# Designing a minibinder against a SeqA domain protein

A phenylalanine in a loop, surrounded by binder side chains, is the landmark of this site. It belongs to a SeqA N-terminal domain-containing protein from Ancylobacter, annotated as a negative modulator of replication initiation. All structures and binding effects here were computed, not measured.

Target sequence: MSRYESIKIDLAVYKAIIAEKQSFSETPNSILRRLLNIDINKFNVEKRINDEKSWVSKEITLPHGTRFKTIYNKKEYEGSIVNGEWNLNGSNFSSPSAAISSVAKTKSGKRTNLNGWNYWMIMIPGTDKWRGLDEMRKRTVTLEDLD

Starting minibinder: SEEEIKKELKRFAKKIEKKELKEYIKDPSEENKQKLFNEFHKLMLVIIDYLDAEQIEYAYSAFEGGIINAGDNIMQHILRLLKELLKMIKKNQ

Here is the predicted structure of the unmutated complex.
Amino acid sequence: MSRYESIKIDLAVYKAIIAEKQSFSETPNSILRRLLNIDINKFNVEKRINDEKSWVSKEITLPHGTRFKTIYNKKEYEGSIVNGEWNLNGSNFSSPSAAISSVAKTKSGKRTNLNGWNYWMIMIPGTDKWRGLDEMRKRTVTLEDLD
Amino acid sequence: SEEEIKKELKRFAKKIEKKELKEYIKDPSEENKQKLFNEFHKLMLVIIDYLDAEQIEYAYSAFEGGIINAGDNIMQHILRLLKELLKMIKKNQ
Repeated sequence: MSRYESIKIDLAVYKAIIAEKQSFSETPNSILRRLLNIDINKFNVEKRINDEKSWVSKEITLPHGTRFKTIYNKKEYEGSIVNGEWNLNGSNFSSPSAAISSVAKTKSGKRTNLNGWNYWMIMIPGTDKWRGLDEMRKRTVTLEDLD
Repeated sequence: SEEEIKKELKRFAKKIEKKELKEYIKDPSEENKQKLFNEFHKLMLVIIDYLDAEQIEYAYSAFEGGIINAGDNIMQHILRLLKELLKMIKKNQ
């Protein structure tokens, strides 16, 4: 396994590196190796750093660090998207329904088949508004919404 | 300017809907995926100066994730991404 080093670069350097990106599969390291003419075996596979993946669904993408919250049976629950999963109460879940069901299973009254899309409010990193998860997927977005 | 950014976002959306996305839906080959990357990268070069590193990483990851996973909803997924990017740009200014 290749050992990686860390350096501090400013945003301008980062942007210049990303501007040279040629495909989805390139990483900053592979871009730099290409720009610096460092010989790479064409079969050399660069390992992905796993702690920043987004959670992706058919309708929306929630980036790593997205916060989510709900009030269920008069209690507030809050978690975040961590490396593509719904992290809540120290556990990871693959969907909003799995996450809300974990709350329902820890209550005295049993509940089943909860639709998590109806329960969570979310806040995308870099924004300051809580929005309903279900509202986000149901709303049709048009070119006019870019105005 | 904000108006120039909005114009470029709409130009990108219209272009891929007419051609590159249509081609990818019919034939999801690596070649057609690369054409979509090329168009998105052109857009990113216009807006990259208005984003921070986390937001740039989000943009490429969400775009790739949408074209691979959204099925019949690819265009809606892309439009939602563009709307989120516009919000980020406005906040950063």

The binder had 93 residues in four helices. Helices 2 and 3 met the target's Tyr14 to Phe24 stretch, helix 4 lay against target loops around Glu59 and Val141, and helix 1 reached the target's C-terminal end. Each trial mutated the working design, the best binder so far.

## Trial 1. Ala70→His

Predicted affinity improved after Ala70→His. In the loop before helix 4, alanine had touched only target Lys58. Histidine also reached Val56 and Ser57 and hydrogen-bonded to the Ser57 backbone, suggesting that a larger polar residue suited this spot. His70 entered the working design.

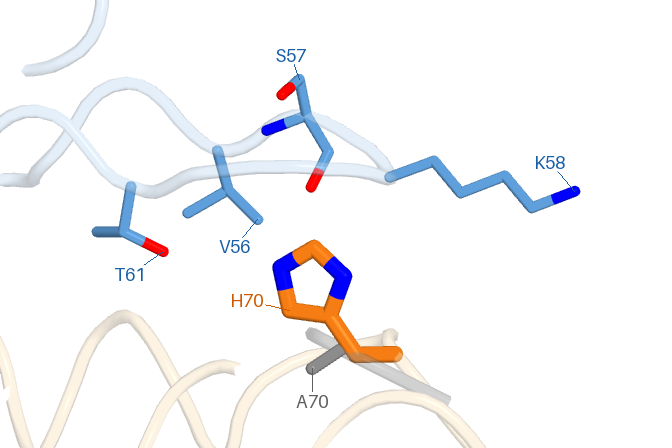
Ala70→His beside target Val56, Ser57, Lys58 and Thr61, with the old side chain gray, the new one orange and target residues blue. Here and below, any dashes link polar atoms that lie close in one sampled model; the text goes by what most predictions agree on, which may be fewer bonds.

## Trial 2. Ala13→Met

The Ala13→Met variant seemed, in the prediction, to bind about as strongly as the working design. On helix 1, methionine rested against target Leu143, which alanine had only grazed. The extra hydrophobic contact brought no evident benefit, and Ala13 stayed.

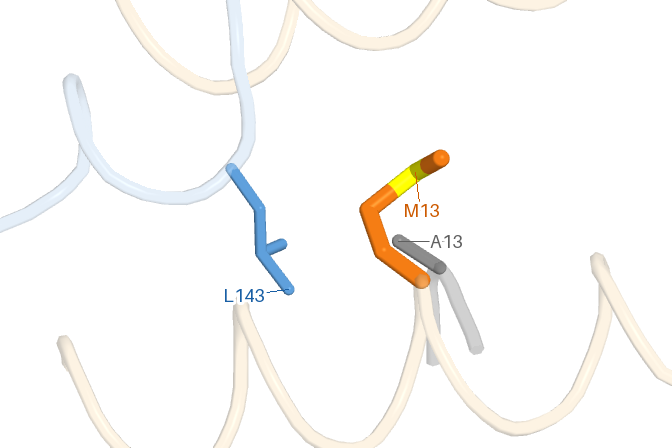
Ala13→Met beside target Leu143.

## Trial 3. Ile48→Ser/Glu57→Tyr/His77→Phe

The predicted binding outlook for Ile48→Ser/Glu57→Tyr/His77→Phe was neutral. Ser48 gave up packing against target Lys15 and Ile18, while position 57 swapped a hydrogen bond to target Tyr14 for one to the target's His64 backbone. Phe77 lost histidine's bonds to target Lys58 and Thr61. The contacts did not explain why these losses were tolerated, and nothing was kept.

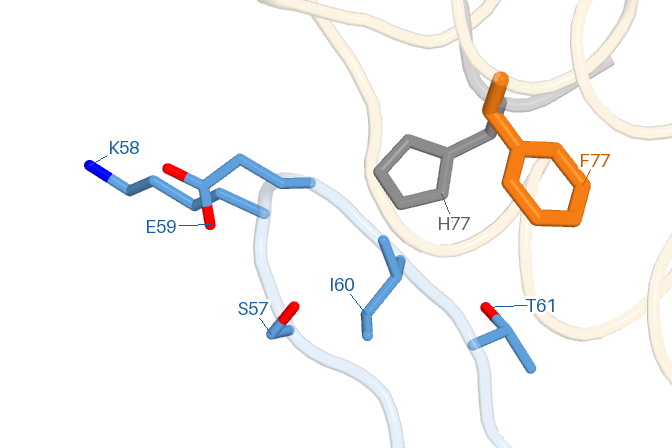
His77→Phe beside target residues Ser57 to Thr61.

## Trial 4. Tyr60→Phe/Ala62→Gly/Glu64→Arg

Tyr60→Phe/Ala62→Gly/Glu64→Arg gave a large predicted affinity loss, and the binder could not be placed reliably. Tyr60 had lain against target Ile18 and Lys21, and Glu64 had touched target Phe24 and formed a salt bridge with target Arg48. Charge reversal or a helix-loosening glycine could have been responsible, but the effects were inseparable. The set was discarded.

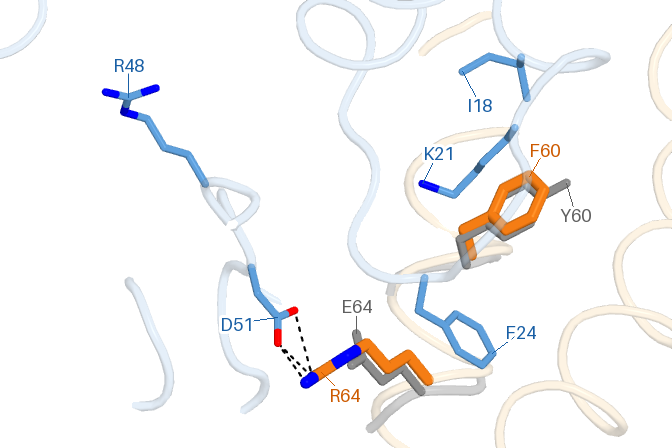
Tyr60→Phe and Glu64→Arg near target Ile18, Lys21, Phe24, Arg48 and Asp51.

## Trial 5. His70→Asp

With His70→Asp in place, the target was predicted to be engaged about as well as before. Aspartate made no lasting target contact, but the binder's Asn69 took over the hydrogen bond to the target's Ser57 backbone, perhaps compensating. His70 stayed, although its own contacts appeared dispensable.

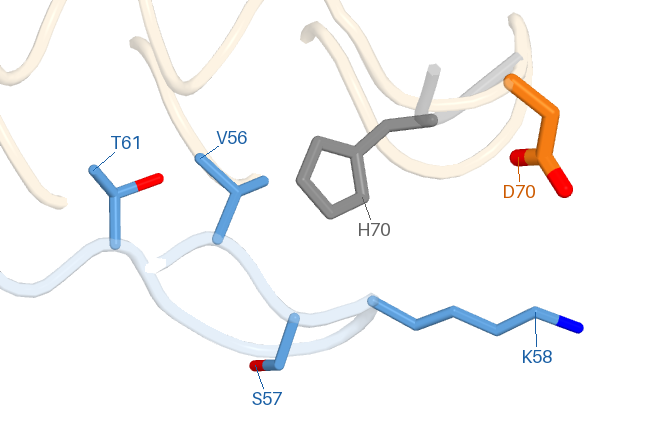
His70→Asp beside target Val56, Ser57, Lys58 and Thr61.

## Trial 6. Lys83→Met

Predicted affinity for Lys83→Met fell in the compromised class. Methionine removed a positive charge from helix 4 near target Arg139 and packed against target Asp145 and Leu146. That looked favorable locally, but the binder's His70 and His77 lost contacts with target Ser57 and Lys58, possibly outweighing it. Lys83 was retained.

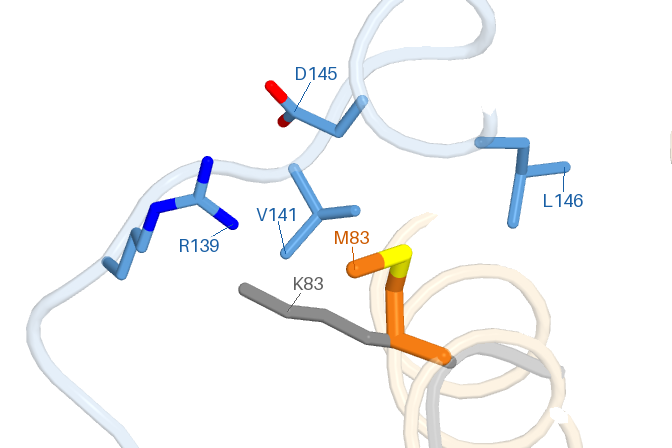
Lys83→Met near target Arg139, Val141, Asp145 and Leu146.

## Trial 7. Glu64→Tyr

Predicted affinity dropped after Glu64→Tyr. Tyrosine still lay against target Phe24, but the salt bridge to target Arg48 disappeared. An aromatic ring was apparently a poor substitute for a carboxylate here, and Glu64 stayed.

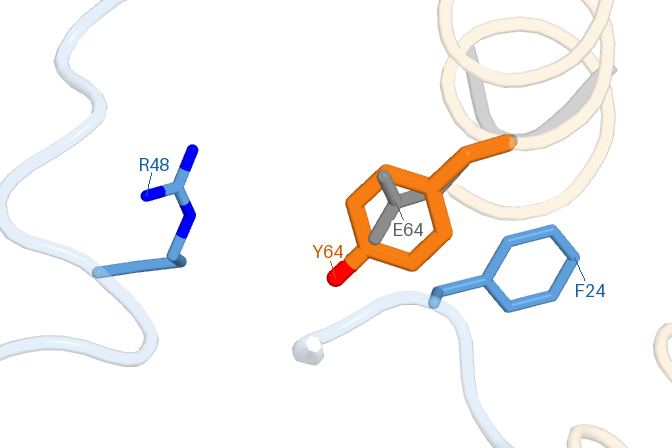
Glu64→Tyr beside target Phe24 and Arg48.

## Trial 8. Arg80→Asn

It seemed from the model that Arg80→Asn bound less strongly than the working design. From helix 4, arginine had hydrogen-bonded to the backbone of target Met136 and Arg139. The shorter asparagine kept only the packing on target Val141, and the binder's Glu64 also lost its salt bridge. The mutation was dropped.

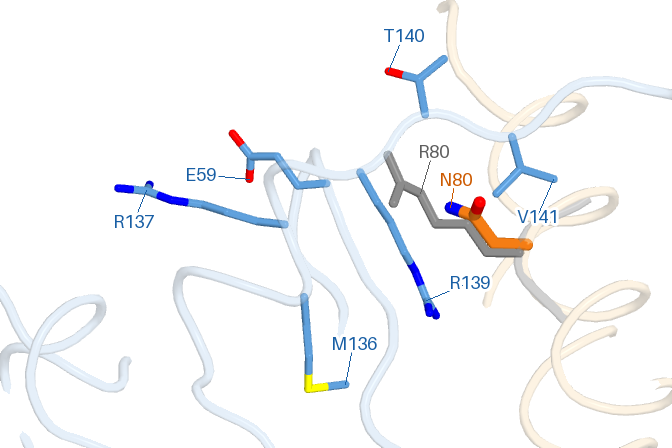
Arg80→Asn near target Glu59, Met136, Arg137 and Arg139 to Val141.

## Trial 9. Arg80→Ala

The modelled binding outlook for Arg80→Ala was neutral. Alanine lost the same hydrogen bonds and hardly reached target Val141, so those bonds alone could not explain the asparagine result. New bonds from the binder's Ser61 and Asn69 to the backbone of target Glu52, Ser57 and Lys58 may have compensated. Arg80 remained.

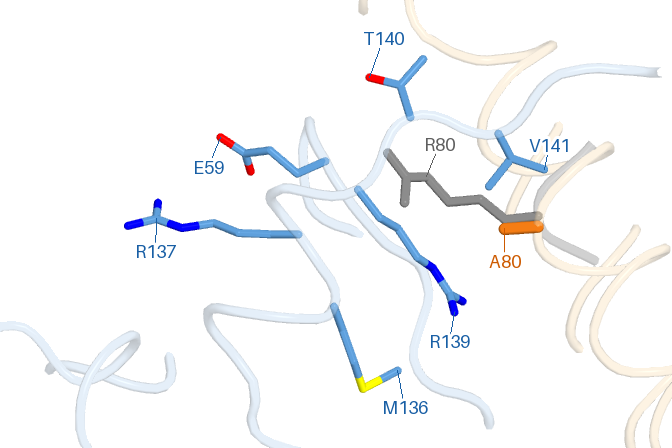
Arg80→Ala near target Glu59, Met136, Arg137 and Arg139 to Val141.

## Trial 10. Arg80→Lys

Arg80→Lys produced a large predicted affinity gain. Lysine preserved arginine's contacts with target Met136, Arg139 and Val141 and added a hydrogen bond to the target's Glu59 backbone. Its compact ammonium group probably fitted among the carbonyls of these two target segments better than a flat guanidinium. Lys80 joined the working design.

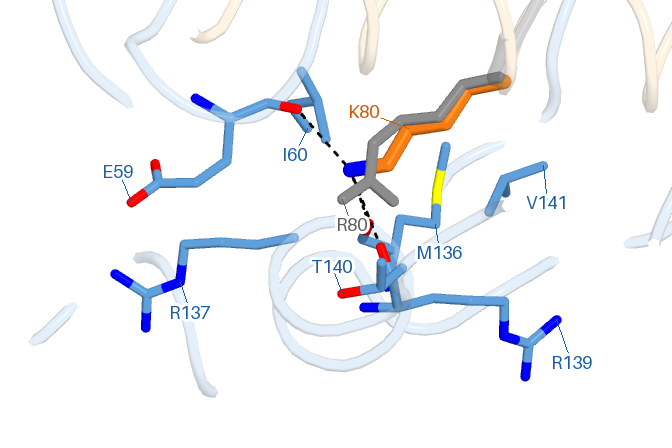
Arg80→Lys among target Glu59, Ile60, Met136, Arg137 and Arg139 to Val141.

## Trial 11. Lys80→Leu

With Lys80→Leu in place, modelled engagement of the target was far worse. Leucine packed against target Arg139 and Val141 but could donate no hydrogen bonds, presumably leaving the carbonyls without a partner. Lys80 was kept.

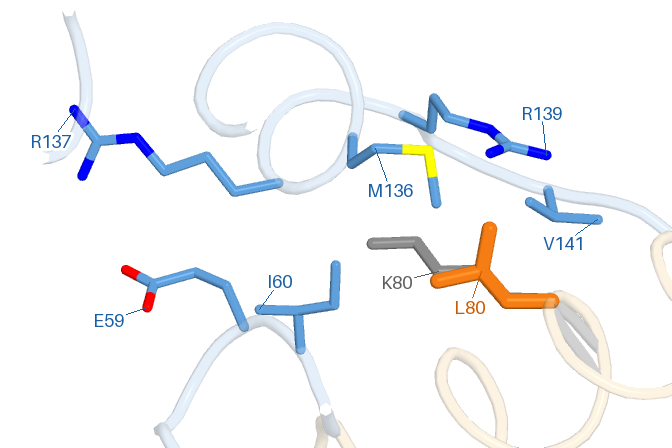
Lys80→Leu among target Glu59, Ile60, Met136, Arg137, Arg139 and Val141.

## Trial 12. Glu64→Ile

Glu64→Ile was classed as severely compromised in predicted affinity. Isoleucine touched target Phe24 as glutamate had, but the binder's Ile67 lost its hold on that ring. No salt bridge was present in this working model, so the contacts explained little of so large a drop. Glu64 stayed.

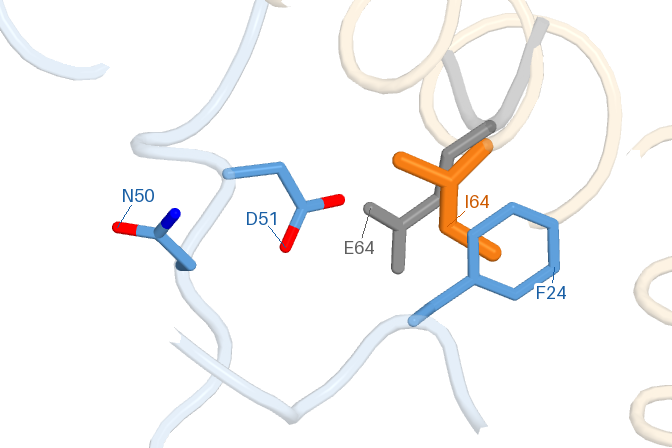
Glu64→Ile near target Phe24, Asn50 and Asp51.

## Trial 13. His77→Phe

Predicted affinity was greatly reduced after His77→Phe. Phenylalanine still covered target Glu59, Ile60 and Thr61, but lacked the ring nitrogens that had bonded to Thr61 and the Lys58 backbone. Those bonds likely mattered here, although the mutation had been tolerated in trial 3, with companion mutations and before Lys80. His77 was retained.

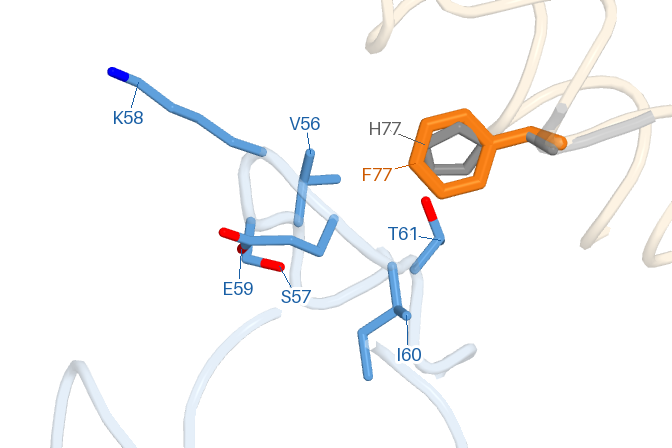
His77→Phe beside target residues Val56 to Thr61.

## Trial 14. Phe37→Asn

The Phe37→Asn variant seemed, by computation, to bind far less strongly. On helix 2, phenylalanine had spanned the target loop from Lys21 to Phe24, whereas asparagine reached only Phe24, and neighboring binder contacts rearranged. The loop probably needed the broad ring as a support, and Phe37 stayed.

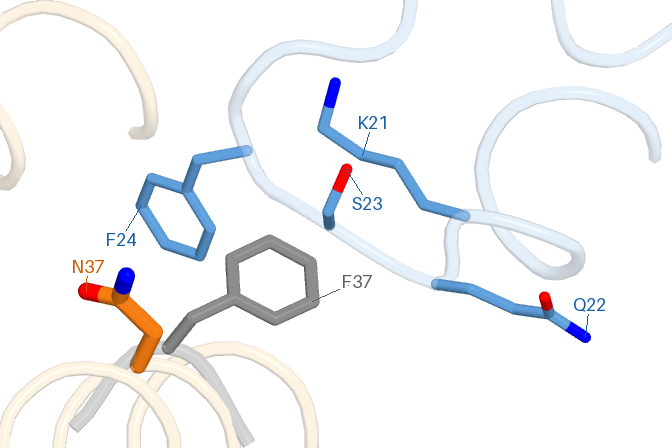
Phe37→Asn against target Lys21, Gln22, Ser23 and Phe24.

## Trial 15. Ile48→Leu/Ala53→Glu/Lys83→Trp

The predicted binding outlook for Ile48→Leu/Ala53→Glu/Lys83→Trp was positive. Leu48 shifted its packing from target Lys15 and Ile18 to Ala19, and Glu53 touched target Tyr14 as alanine had. Trp83 gave up a hydrogen bond to the target's Asp145 backbone and lay against Arg139 and Val141. Indole rings often pair well with arginine, but no single mutation could be credited. All three were carried forward.

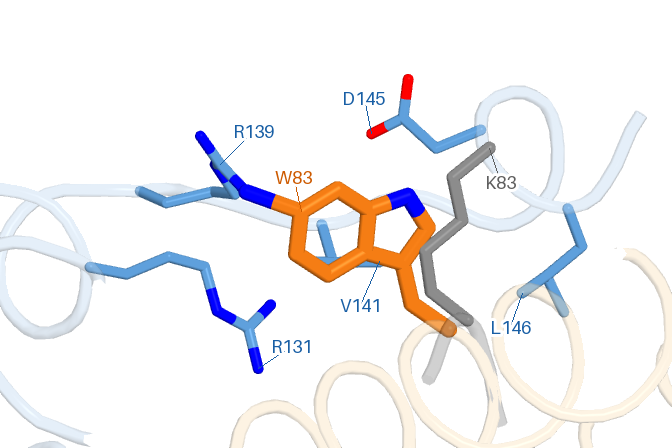
Lys83→Trp near target Arg131, Arg139, Val141, Asp145 and Leu146.

## Trial 16. Lys10→Leu/Leu48→Arg/Glu64→Lys

Lys10→Leu/Leu48→Arg/Glu64→Lys brought a large predicted affinity loss, and the binder shifted position. Leu10 lost lysine's salt bridge to target Asp147, and the binder's new Arg48 found no stable partner. Lys64 lost both the packing on target Phe24 and the salt bridge to the target's own Arg48. Any of these could have contributed, and none was kept.

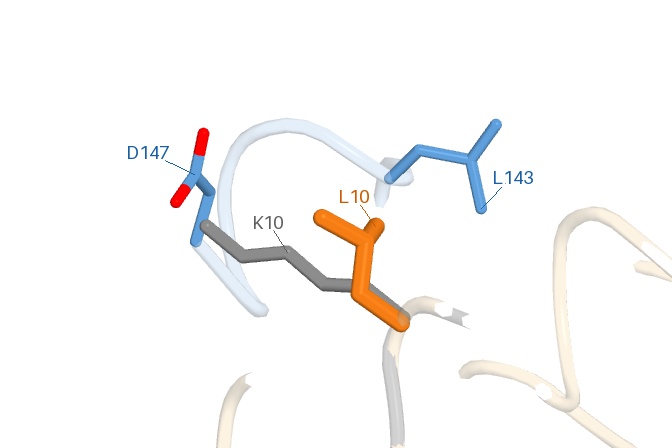
Lys10→Leu near target Leu143 and Asp147, with the old binder laid onto the new pose.

## Trial 17. Leu48→Tyr

With Leu48→Tyr in place, predicted engagement matched the working design. Tyrosine added packing on target Lys15 and kept the contact with target Ala19. The hydrogen bond to Lys15 came from the binder's backbone, which may explain the tolerance. Leu48 stayed.

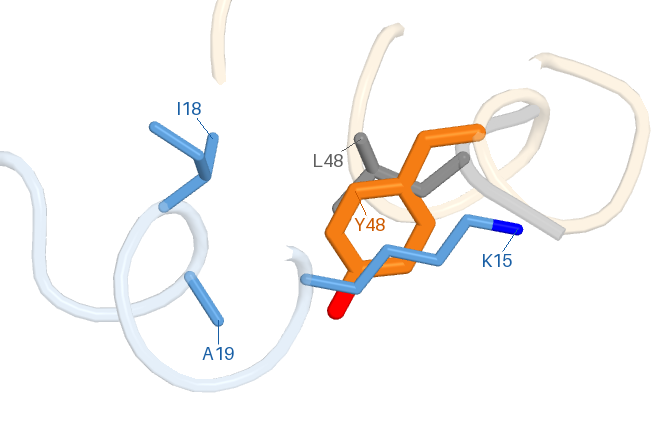
Leu48→Tyr beside target Lys15, Ile18 and Ala19.

## Trial 18. Ile56→Glu

The predicted affinity class for Ile56→Glu was compromised. On helix 3, isoleucine had nestled against target Tyr14, Lys15 and Ile18. Glutamate hydrogen-bonded to Tyr14 but packed only on Ile18, and the binder's Leu48 and Leu51 lost their backbone bonds to Lys15. A charge seemed ill suited to this largely hydrophobic patch, so Ile56 was retained.

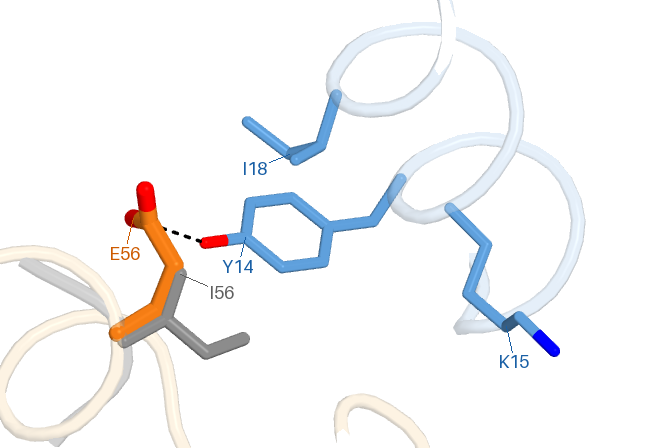
Ile56→Glu beside target Tyr14, Lys15 and Ile18.

## The resulting design

The best design came from trial 15 and carried Ile48→Leu/Ala53→Glu/Ala70→His/Arg80→Lys/Lys83→Trp. It was predicted to bind far better than the start, with a confidently modelled interface.

Final minibinder: SEEEIKKELKRFAKKIEKKELKEYIKDPSEENKQKLFNEFHKLMLVILDYLDEEQIEYAYSAFEGGIINHGDNIMQHILKLLWELLKMIKKNQ

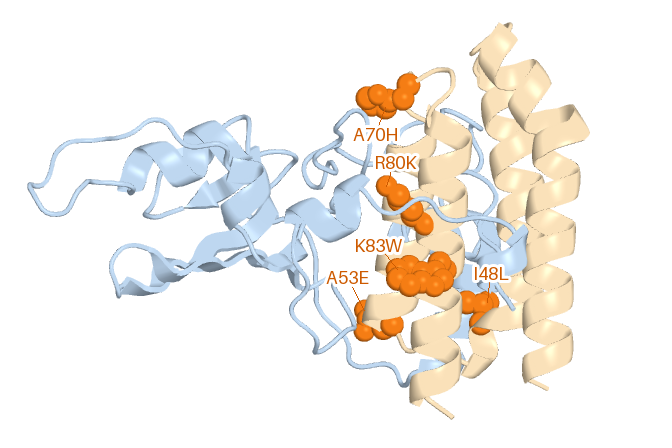
The final complex, with the target pale blue, the binder pale orange and side chains that differ from the start as orange spheres.

## What the target wants

On helix 4, the predictions favored hydrogen-bond donors facing the target's loop backbone: Lys80 bridging target Glu59 and the Met136 to Arg139 segment, and His77 beside target Lys58 and Thr61. Around target Phe24 they favored the aromatic Phe37 and the acidic Glu64, and against target Tyr14 and Ile18, the hydrophobic Ile56. Binder positions 13, 48 and 70 appeared more permissive, while Leu48, Glu53 and Trp83 were supported only as a set.

The predictions argued against replacing Lys80, His77 or Glu64 with hydrophobic side chains, shrinking Phe37 to a polar residue, or putting an acid at binder position 56. Extra packing alone, as with methionine at binder position 13 or 83, brought no predicted gain.